Mutating a minibinder against a DUF302 domain-containing protein

The target was a DUF302 domain-containing protein from Ignavibacteria bacterium.

Target sequence: MNYTIQLNKKFDEVLKEIEAVTEKYSFRIQHIHNVSDILKEKGFDIDRYAIIEICNPRFAFAVLSKNKNYGSILPCKLLLYEKEGKLFLSAPNPLEVVEKLEMNDIKEITQQVEQIIKDILLELEK

Starting binder: SRAEMERLLKNPEIRREFEEFVRIYRERGGDPSISEETLFLILFVAASAGYPPARIADTLIRNQ

This is the structural model for those sequences.
């Protein structure tokens, strides 16, 4: 289940703010996938949608030190999208993902990342 | 790695912060089965976001 909030901001306003907010928590944006733009070029029309890949290098190091295949949960992702004239910011619940994949040796580390992601979302809500 | 952890812990400020984190966590009923290396990684990640040891310990305890 995702943590999803509705934002009272414009899509482009959030894109301008998100780098500074994520960097405050030591997450760097690796890439922004403008998925709706890519799909529109292929003839598929959807509401505006971006996937924002964010990386905390210490988390990546910790995860990969436990198991190389845990890289499958990296990078962390934020989902920014419009729906019915409203703007939403959503993130996968990283602890639920880790629990479902039975990655028990990173549960406690992931609990911290879950809190960081929640704080990022709340700061962007303001 | 263990070797990287030990190298970082030679810095007295890092060691003091880690020892404070471990003390708070244990005082609040922390799980003794969590290895020292894992506790260090927890601190290492969470401190990068500016979280103090007490907050890091609270997150762990809340989820026990």
């Amino acid at each position: 289940m995702n943590y999803t909030i509705q934002l009272n901001k414009k899509f482009d306003e959030v894109l301008k703010e998100i780098e500074a907010v994520t960097e405050k928590y030591s997450f760097r944006i690796q890439h922004i996938h403008n998925v709706s733009d890519i799909l529109k070029e292929k003839g598929f029309d959807i509401d505006r949608y971006a996937i924002i890949e964010i990386c905390n290098p210490r988390f990546a190091f910790a995860v990969l030190s436990k198991n190389k295949n845990y890289g499958s949960i990296l990078p962390c992702k934020l989902l920014l999208y419009e729906k019915e004239g409203k703007l939403f910011l959503s993130a996968p619940n990283p602890l639920e993902v880790v629990e479902k994949l039975e990655m028990n040796d990173i549960k406690e580390i992931t609990q911290q990342v879950e809190q960081i992601i929640k704080d990022i979302l709340l700061e962007l809500e303001k | 790695s263990r070797a990287e952890m030990e190298r970082l812990l030679k810095n007295p400020e890092i060691r003091r912060e880690f020892e404070e984190f471990v003390r708070i966590y244990r005082e609040r009923g922390g799980d003794p089965s969590i290895s020292e290396e894992t506790l260090f990684l927890i601190l290492f990640v969470a401190a990068s976001a500016g979280y103090p040891p007490a907050r890091i310990a609270d997150t762990l305890i809340r989820n026990q």

All structures and effects on binding below are a prediction model's best guesses, and none was measured.

1. The starting binder was the first template, meaning the best design so far. R55->Q changed a helix 4 arginine that formed a salt bridge with target D119. Versus the template, this mutant was predicted to be much the weaker binder. It could not be placed reliably on the target, probably because neutral glutamine cannot supply the charge pairing.

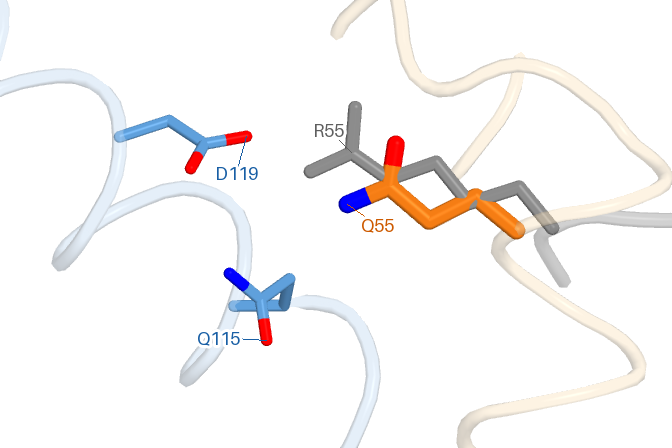
R55->Q laid onto the template's pose, with the old side chain gray, the new one orange, and target Q115 and D119 blue. The close-ups each come from a single predicted structure, whose polar contacts are dashed; the text counts only contacts that most of the models share.

2. Y51->D, R55->M and R62->K came together. Loop residue Y51 lay against target Q115 and I116, hydrogen bonding to their backbone and to D119, R55's partner; R62 hydrogen bonded to target Q115. There was reason to expect far weaker binding. No convincing complex emerged, plausibly because the salt bridge was gone and an acid now faced target D119.

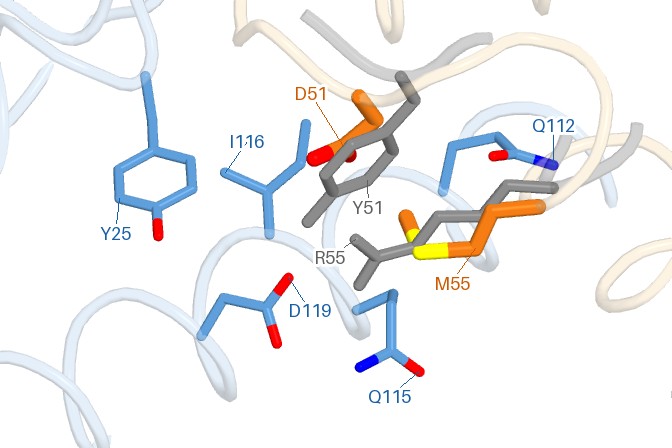
Y51->D and R55->M laid onto the template's pose, near target Q115, I116 and D119.

3. L41->A and I42->V altered helix 3, and L60->I helix 4. L41 touched target F61, A62 and I109; I42 touched target E108, I109 and Q112; L60 also met E108. With these mutations, the binder was modelled to hold far more loosely. Its position became uncertain, perhaps because two shortened side chains left the hydrophobic surface around target I109 poorly covered.

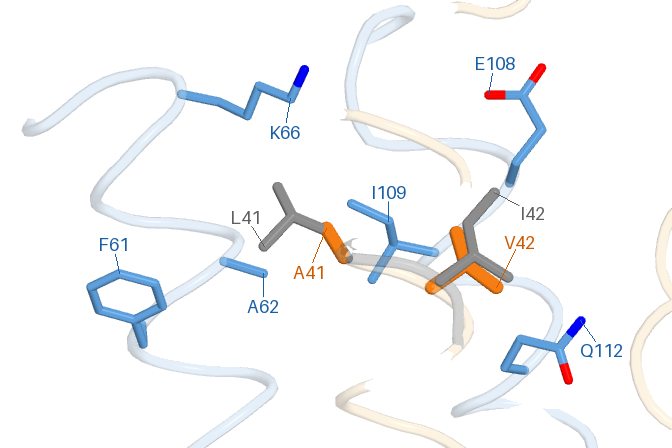
I42->V and L41->A laid onto the template's pose, near target F61, A62, I109 and Q112.

4. I42->T alone changed the isoleucine resting on target E108, I109 and Q112. Versus the template, it bound better in the prediction and was carried forward. T42 kept only the Q112 contact, while binder E4 gained packing on target F61 and binder T38 on target E108. A small polar side chain may have suited the glutamine and let the helix settle differently.

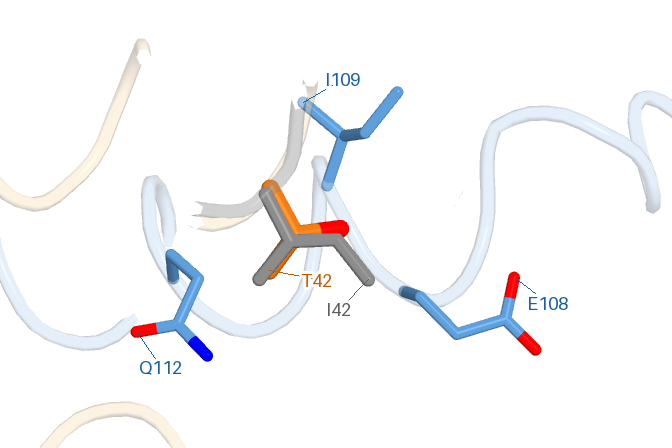
I42->T beside target E108, I109 and Q112.

5. E4->Y, E37->K, F44->M and N63->Q were combined. On the target, E4 touched F61, E37 grazed K66, F44 lay against R58 and F61, and N63 met Q111. The computed result was a large loss in affinity. There was no dependable pose to inspect, though placing a lysine near target K66 may have caused repulsion.

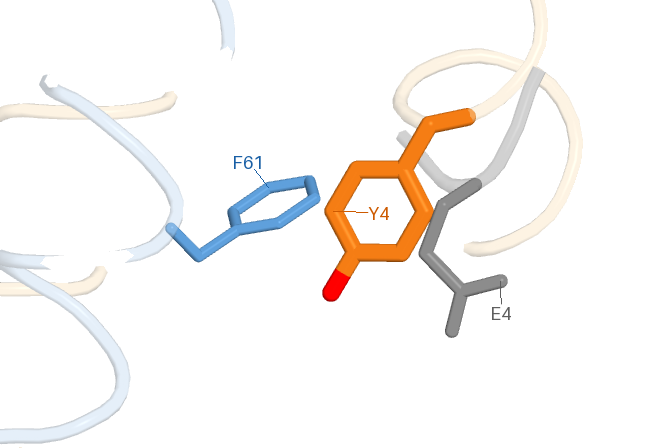
E4->Y laid onto the template's pose, beside target F61.

6. Next came S1->L, L41->T, S48->H and L60->H. S1 only brushed the target, L41 touched target A62 and I109, L60 met target E108, and S48 hydrogen bonded to target N56 and, through backbone, S26. Versus the template, this was predicted to be a far weaker binder. It found no clear docking position; histidine may have been too bulky for the serine's polar site.

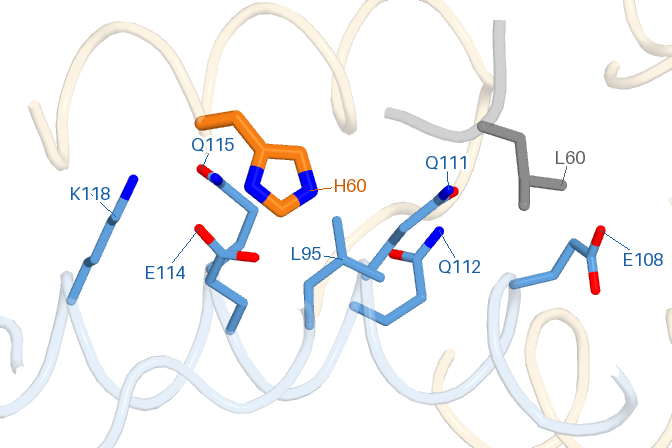
L60->H laid onto the template's pose, near target E108, Q111 and Q112.

7. T42->F, I56->T, L60->H and N63->S all faced one target helix, where the first two positions touched Q112 and the others E108 and Q111, respectively. The set was expected to make binding much weaker. The model could not settle on a complex. Crowding by a ring at position 42 was one possible cause among four mutations.

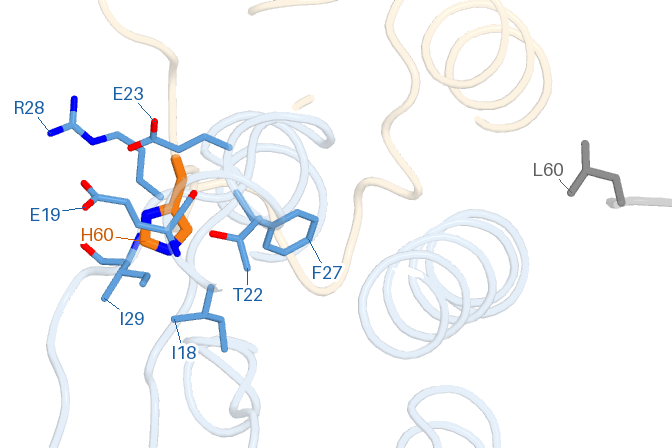
L60->H laid onto the template's pose, with target residues including E19, T22, E23 and F27.

8. This mutant carried S1->Y, A46->N, R55->K and N63->P. On the target, S1 skimmed F61 and S65, A46 sat against Q112, R55 paired with D119, and N63 touched Q111. So altered, the binder was predicted to attach far more loosely. Its placement was unreliable. Lysine kept the charge but perhaps lacked the reach, and proline may have disturbed the end of helix 4.

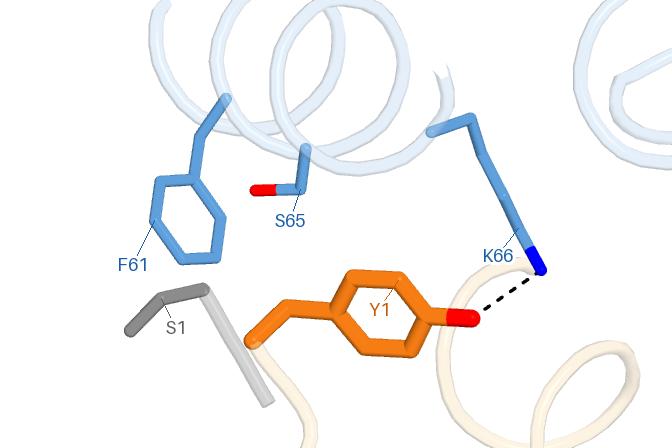
S1->Y near target F61, S65 and K66.

9. P32->L, A46->G, Y51->R and R62->K followed. Loop residue P32 had no lasting target contact, A46 touched target Q112, Y51 engaged target Y25, Q115, I116 and D119, and R62 grazed target Q115. Versus the template, the mutant bound far worse in the model. R51 formed a salt bridge with target D119 but lost tyrosine's backbone hydrogen bonds and Y25 contact, while the other three made little or no contact. The added charge pair apparently could not compensate.

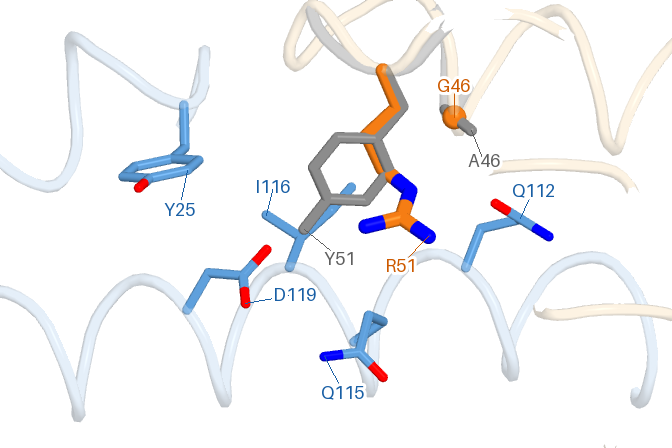
Y51->R and A46->G near target Y25, Q112, I116 and D119.

10. L41->I, F44->L, A46->R and R55->T spanned the interface. On the target, L41 contacted A62 and I109, F44 contacted R58 and F61, A46 met Q112, and R55 paired with D119. The prediction was a steep drop in affinity. No trustworthy pose remained; the lost salt bridge and a long arginine in alanine's space were both plausible causes.

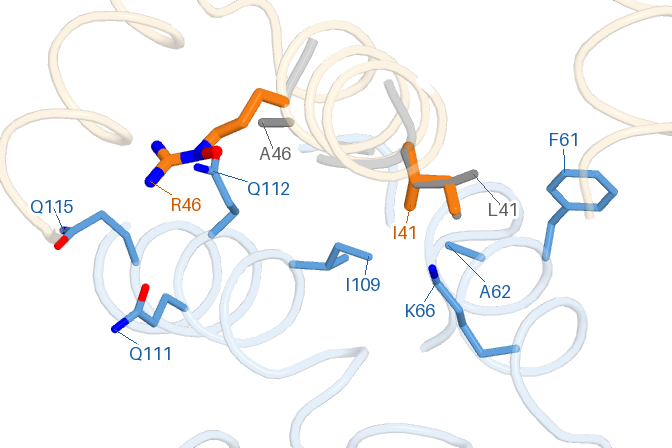
L41->I and A46->R near target F61, A62, I109 and Q112.

11. A46->G alone removed the helix 3 methyl group lying against target Q112. Versus the template, this was predicted to be about as good a binder, and the template stayed. G46 hardly reached the glutamine. The methyl therefore seemed dispensable, and its removal alone was unlikely to explain mutant 9.

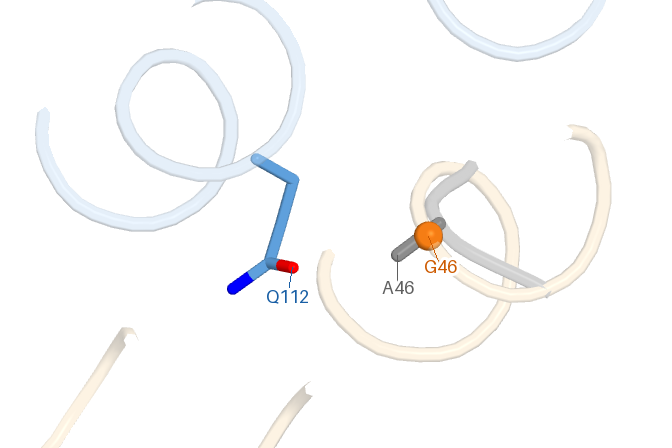
A46->G beside target Q112.

12. L60->F replaced the helix 4 leucine resting on target E108. There was reason to expect much weaker binding. F60 still touched E108, but binder Y51 lost its hydrogen bonds to the backbone of target Q115 and I116, and binder I56 lost its packing on target Q112. The larger ring probably wedged the helices apart, disturbing contacts farther along.

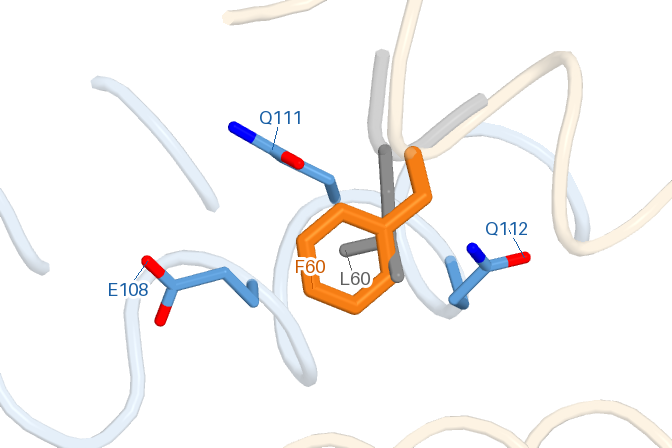
L60->F near target E108, Q111 and Q112.

13. E4->D shortened the helix 1 residue touching target F61, while A57->V and D58->N changed helix 4 positions without persistent target contacts. With all three, the binder was modelled to hold more tightly and became the template. D4 still touched F61, and V57 and N58 stayed off the interface, so the contacts did not explain the gain.

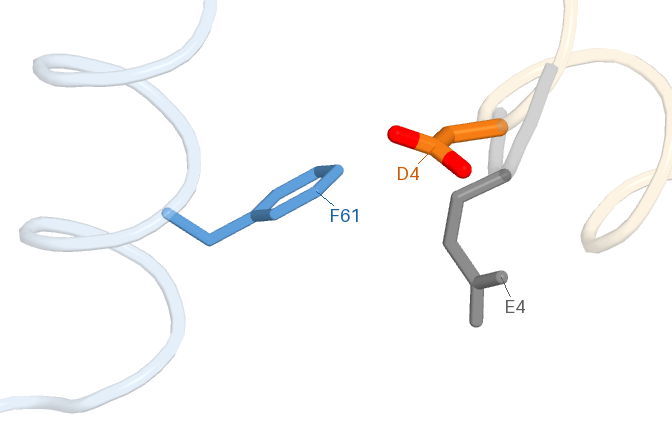
E4->D beside target F61.

14. F44->M, Y51->H and N63->H came next. F44 lay on target R58 and F61, Y51 engaged target Q115, I116 and D119, and N63 met target Q111. Versus the template, the mutant was computed to bind worse. On the target, H63 added L95, but M44 lost F61, and H51 kept its packing and D119 hydrogen bond without the backbone bonds. Binder T38 also lost its hydrogen bond to target K66. The smaller residues at 44 and 51 may have filled their sites less well.

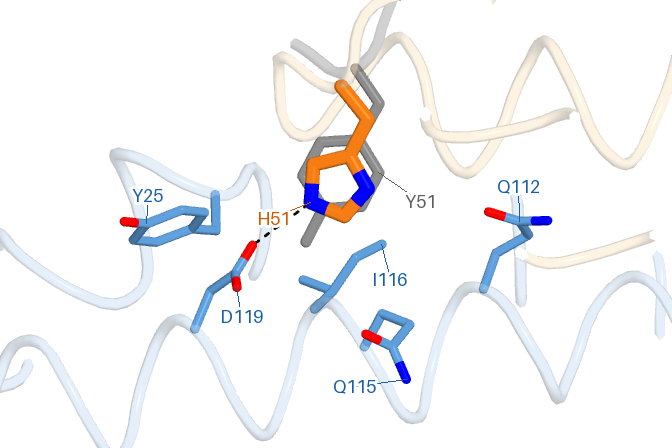
Y51->H near target Y25, Q115, I116 and D119.

15. L41->W, F44->L and Y51->R were combined. L41 covered target F61, A62 and I109, F44 touched target R58 and F61, and Y51 bonded to target Q115, I116 and D119. The modelled outcome was a loss in affinity. On the target, W41 lost I109, and L44 lost F61 and the backbone bond to R58; binder T38 again let go of target K66. R51 gained a hydrogen bond to target Q112 and a salt bridge with D119, apparently too little to offset those losses.

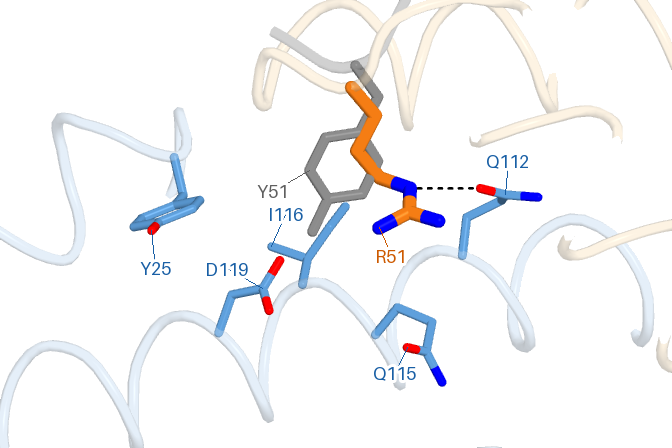
Y51->R near target Q112, Q115, I116 and D119.

16. The loop mutations I34->L, Y51->R and P52->S joined A46->G. I34 touched target E108, A46 touched target Q112, Y51 held target Q115, I116 and D119, and P52 had no stable partner. Versus the template, this was predicted to be the weaker binder. L34 kept its contact, while G46 and S52 offered little or none. R51 hydrogen bonded to target Q112 but no longer to D119 or the backbone, again suggesting that arginine substituted poorly for the ring.

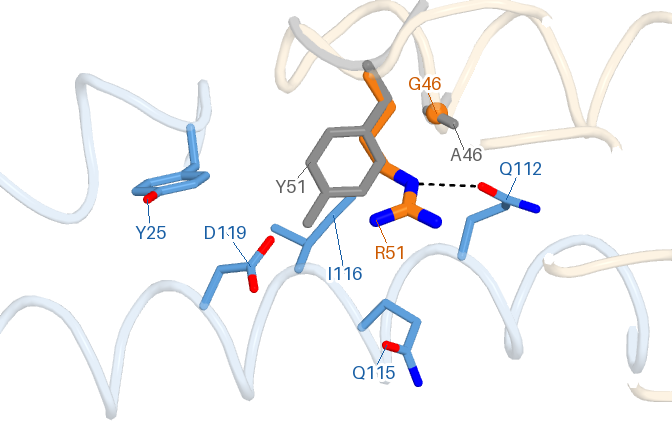
Y51->R and A46->G near target Q112, Q115, I116 and D119.

17. D4->A, L41->F, F44->W and Y51->F came together. D4, L41 and F44 all touched target F61, with L41 also on target A62 and I109 and F44 on target R58; Y51 hydrogen bonded to target Q115, I116 and D119. There was reason to expect stronger binding, and the mutations were kept. On the target, A4 retained F61, W44 retained R58 and F61, and F41 touched only A62. F51 packed against target Y25, Q115 and I116 without hydrogen bonds, and binder T38 lost its bond to target K66. Those bonds thus seemed dispensable given suitable aromatic packing, though no single mutation could take the credit.

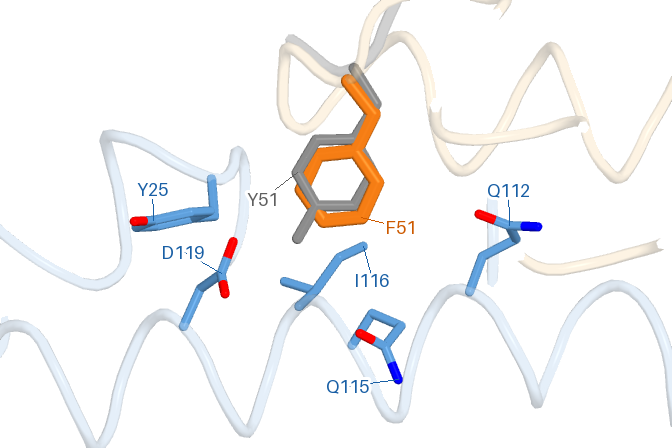
Y51->F near target Y25, Q115, I116 and D119.

Mutant 17 was the best design overall, with a confidently modelled interface and far better predicted binding than the start. It carried E4->A (by way of D), L41->F, I42->T, F44->W, Y51->F, A57->V and D58->N.

Final binder: SRAAMERLLKNPEIRREFEEFVRIYRERGGDPSISEETLFFTLWVAASAGFPPARIVNTLIRNQ

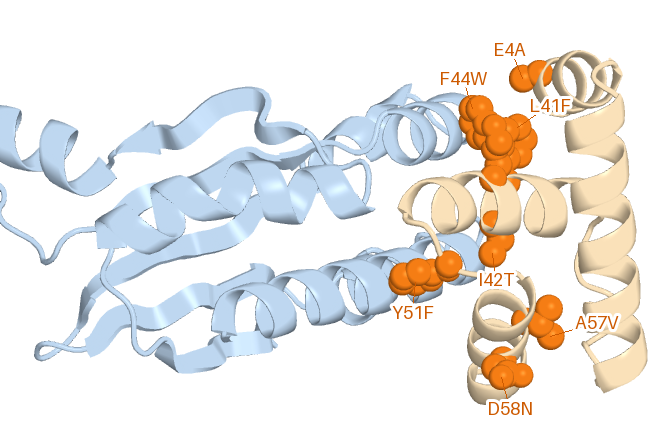
The whole final complex, with the target pale blue, the binder pale orange, and side chains that differ from the start as orange spheres.

For this target, the predictions favored a largely hydrophobic helix 3, with F41 on target A62, an aromatic at 44 across target R58 and F61, V45 on target R58, F59 and I109, and A49 on target Y25 and I116. Small residues suited the positions facing target Q112: threonine at 42, the only gain traced to one mutation, and alanine or glycine at 46. Loop position 51 did best with phenylalanine or tyrosine against target Q115 and I116.

Among polar contacts, the predictions most clearly favored keeping binder R55 paired with target D119. The final model also had S48 hydrogen bonded to target S26 and N56, and E37 paired with target K66. On helix 4, I56, T59, L60 and N63 lined target E108, Q111 and Q112.

The clearest things to avoid were a neutral residue at binder position 55 and a bulky ring replacing L60. Mutants with D, H or R at 51, M or L at 44, or A, T, I or W at 41 were also predicted to bind worse, but those mutations always came with others, so the case against each was less certain.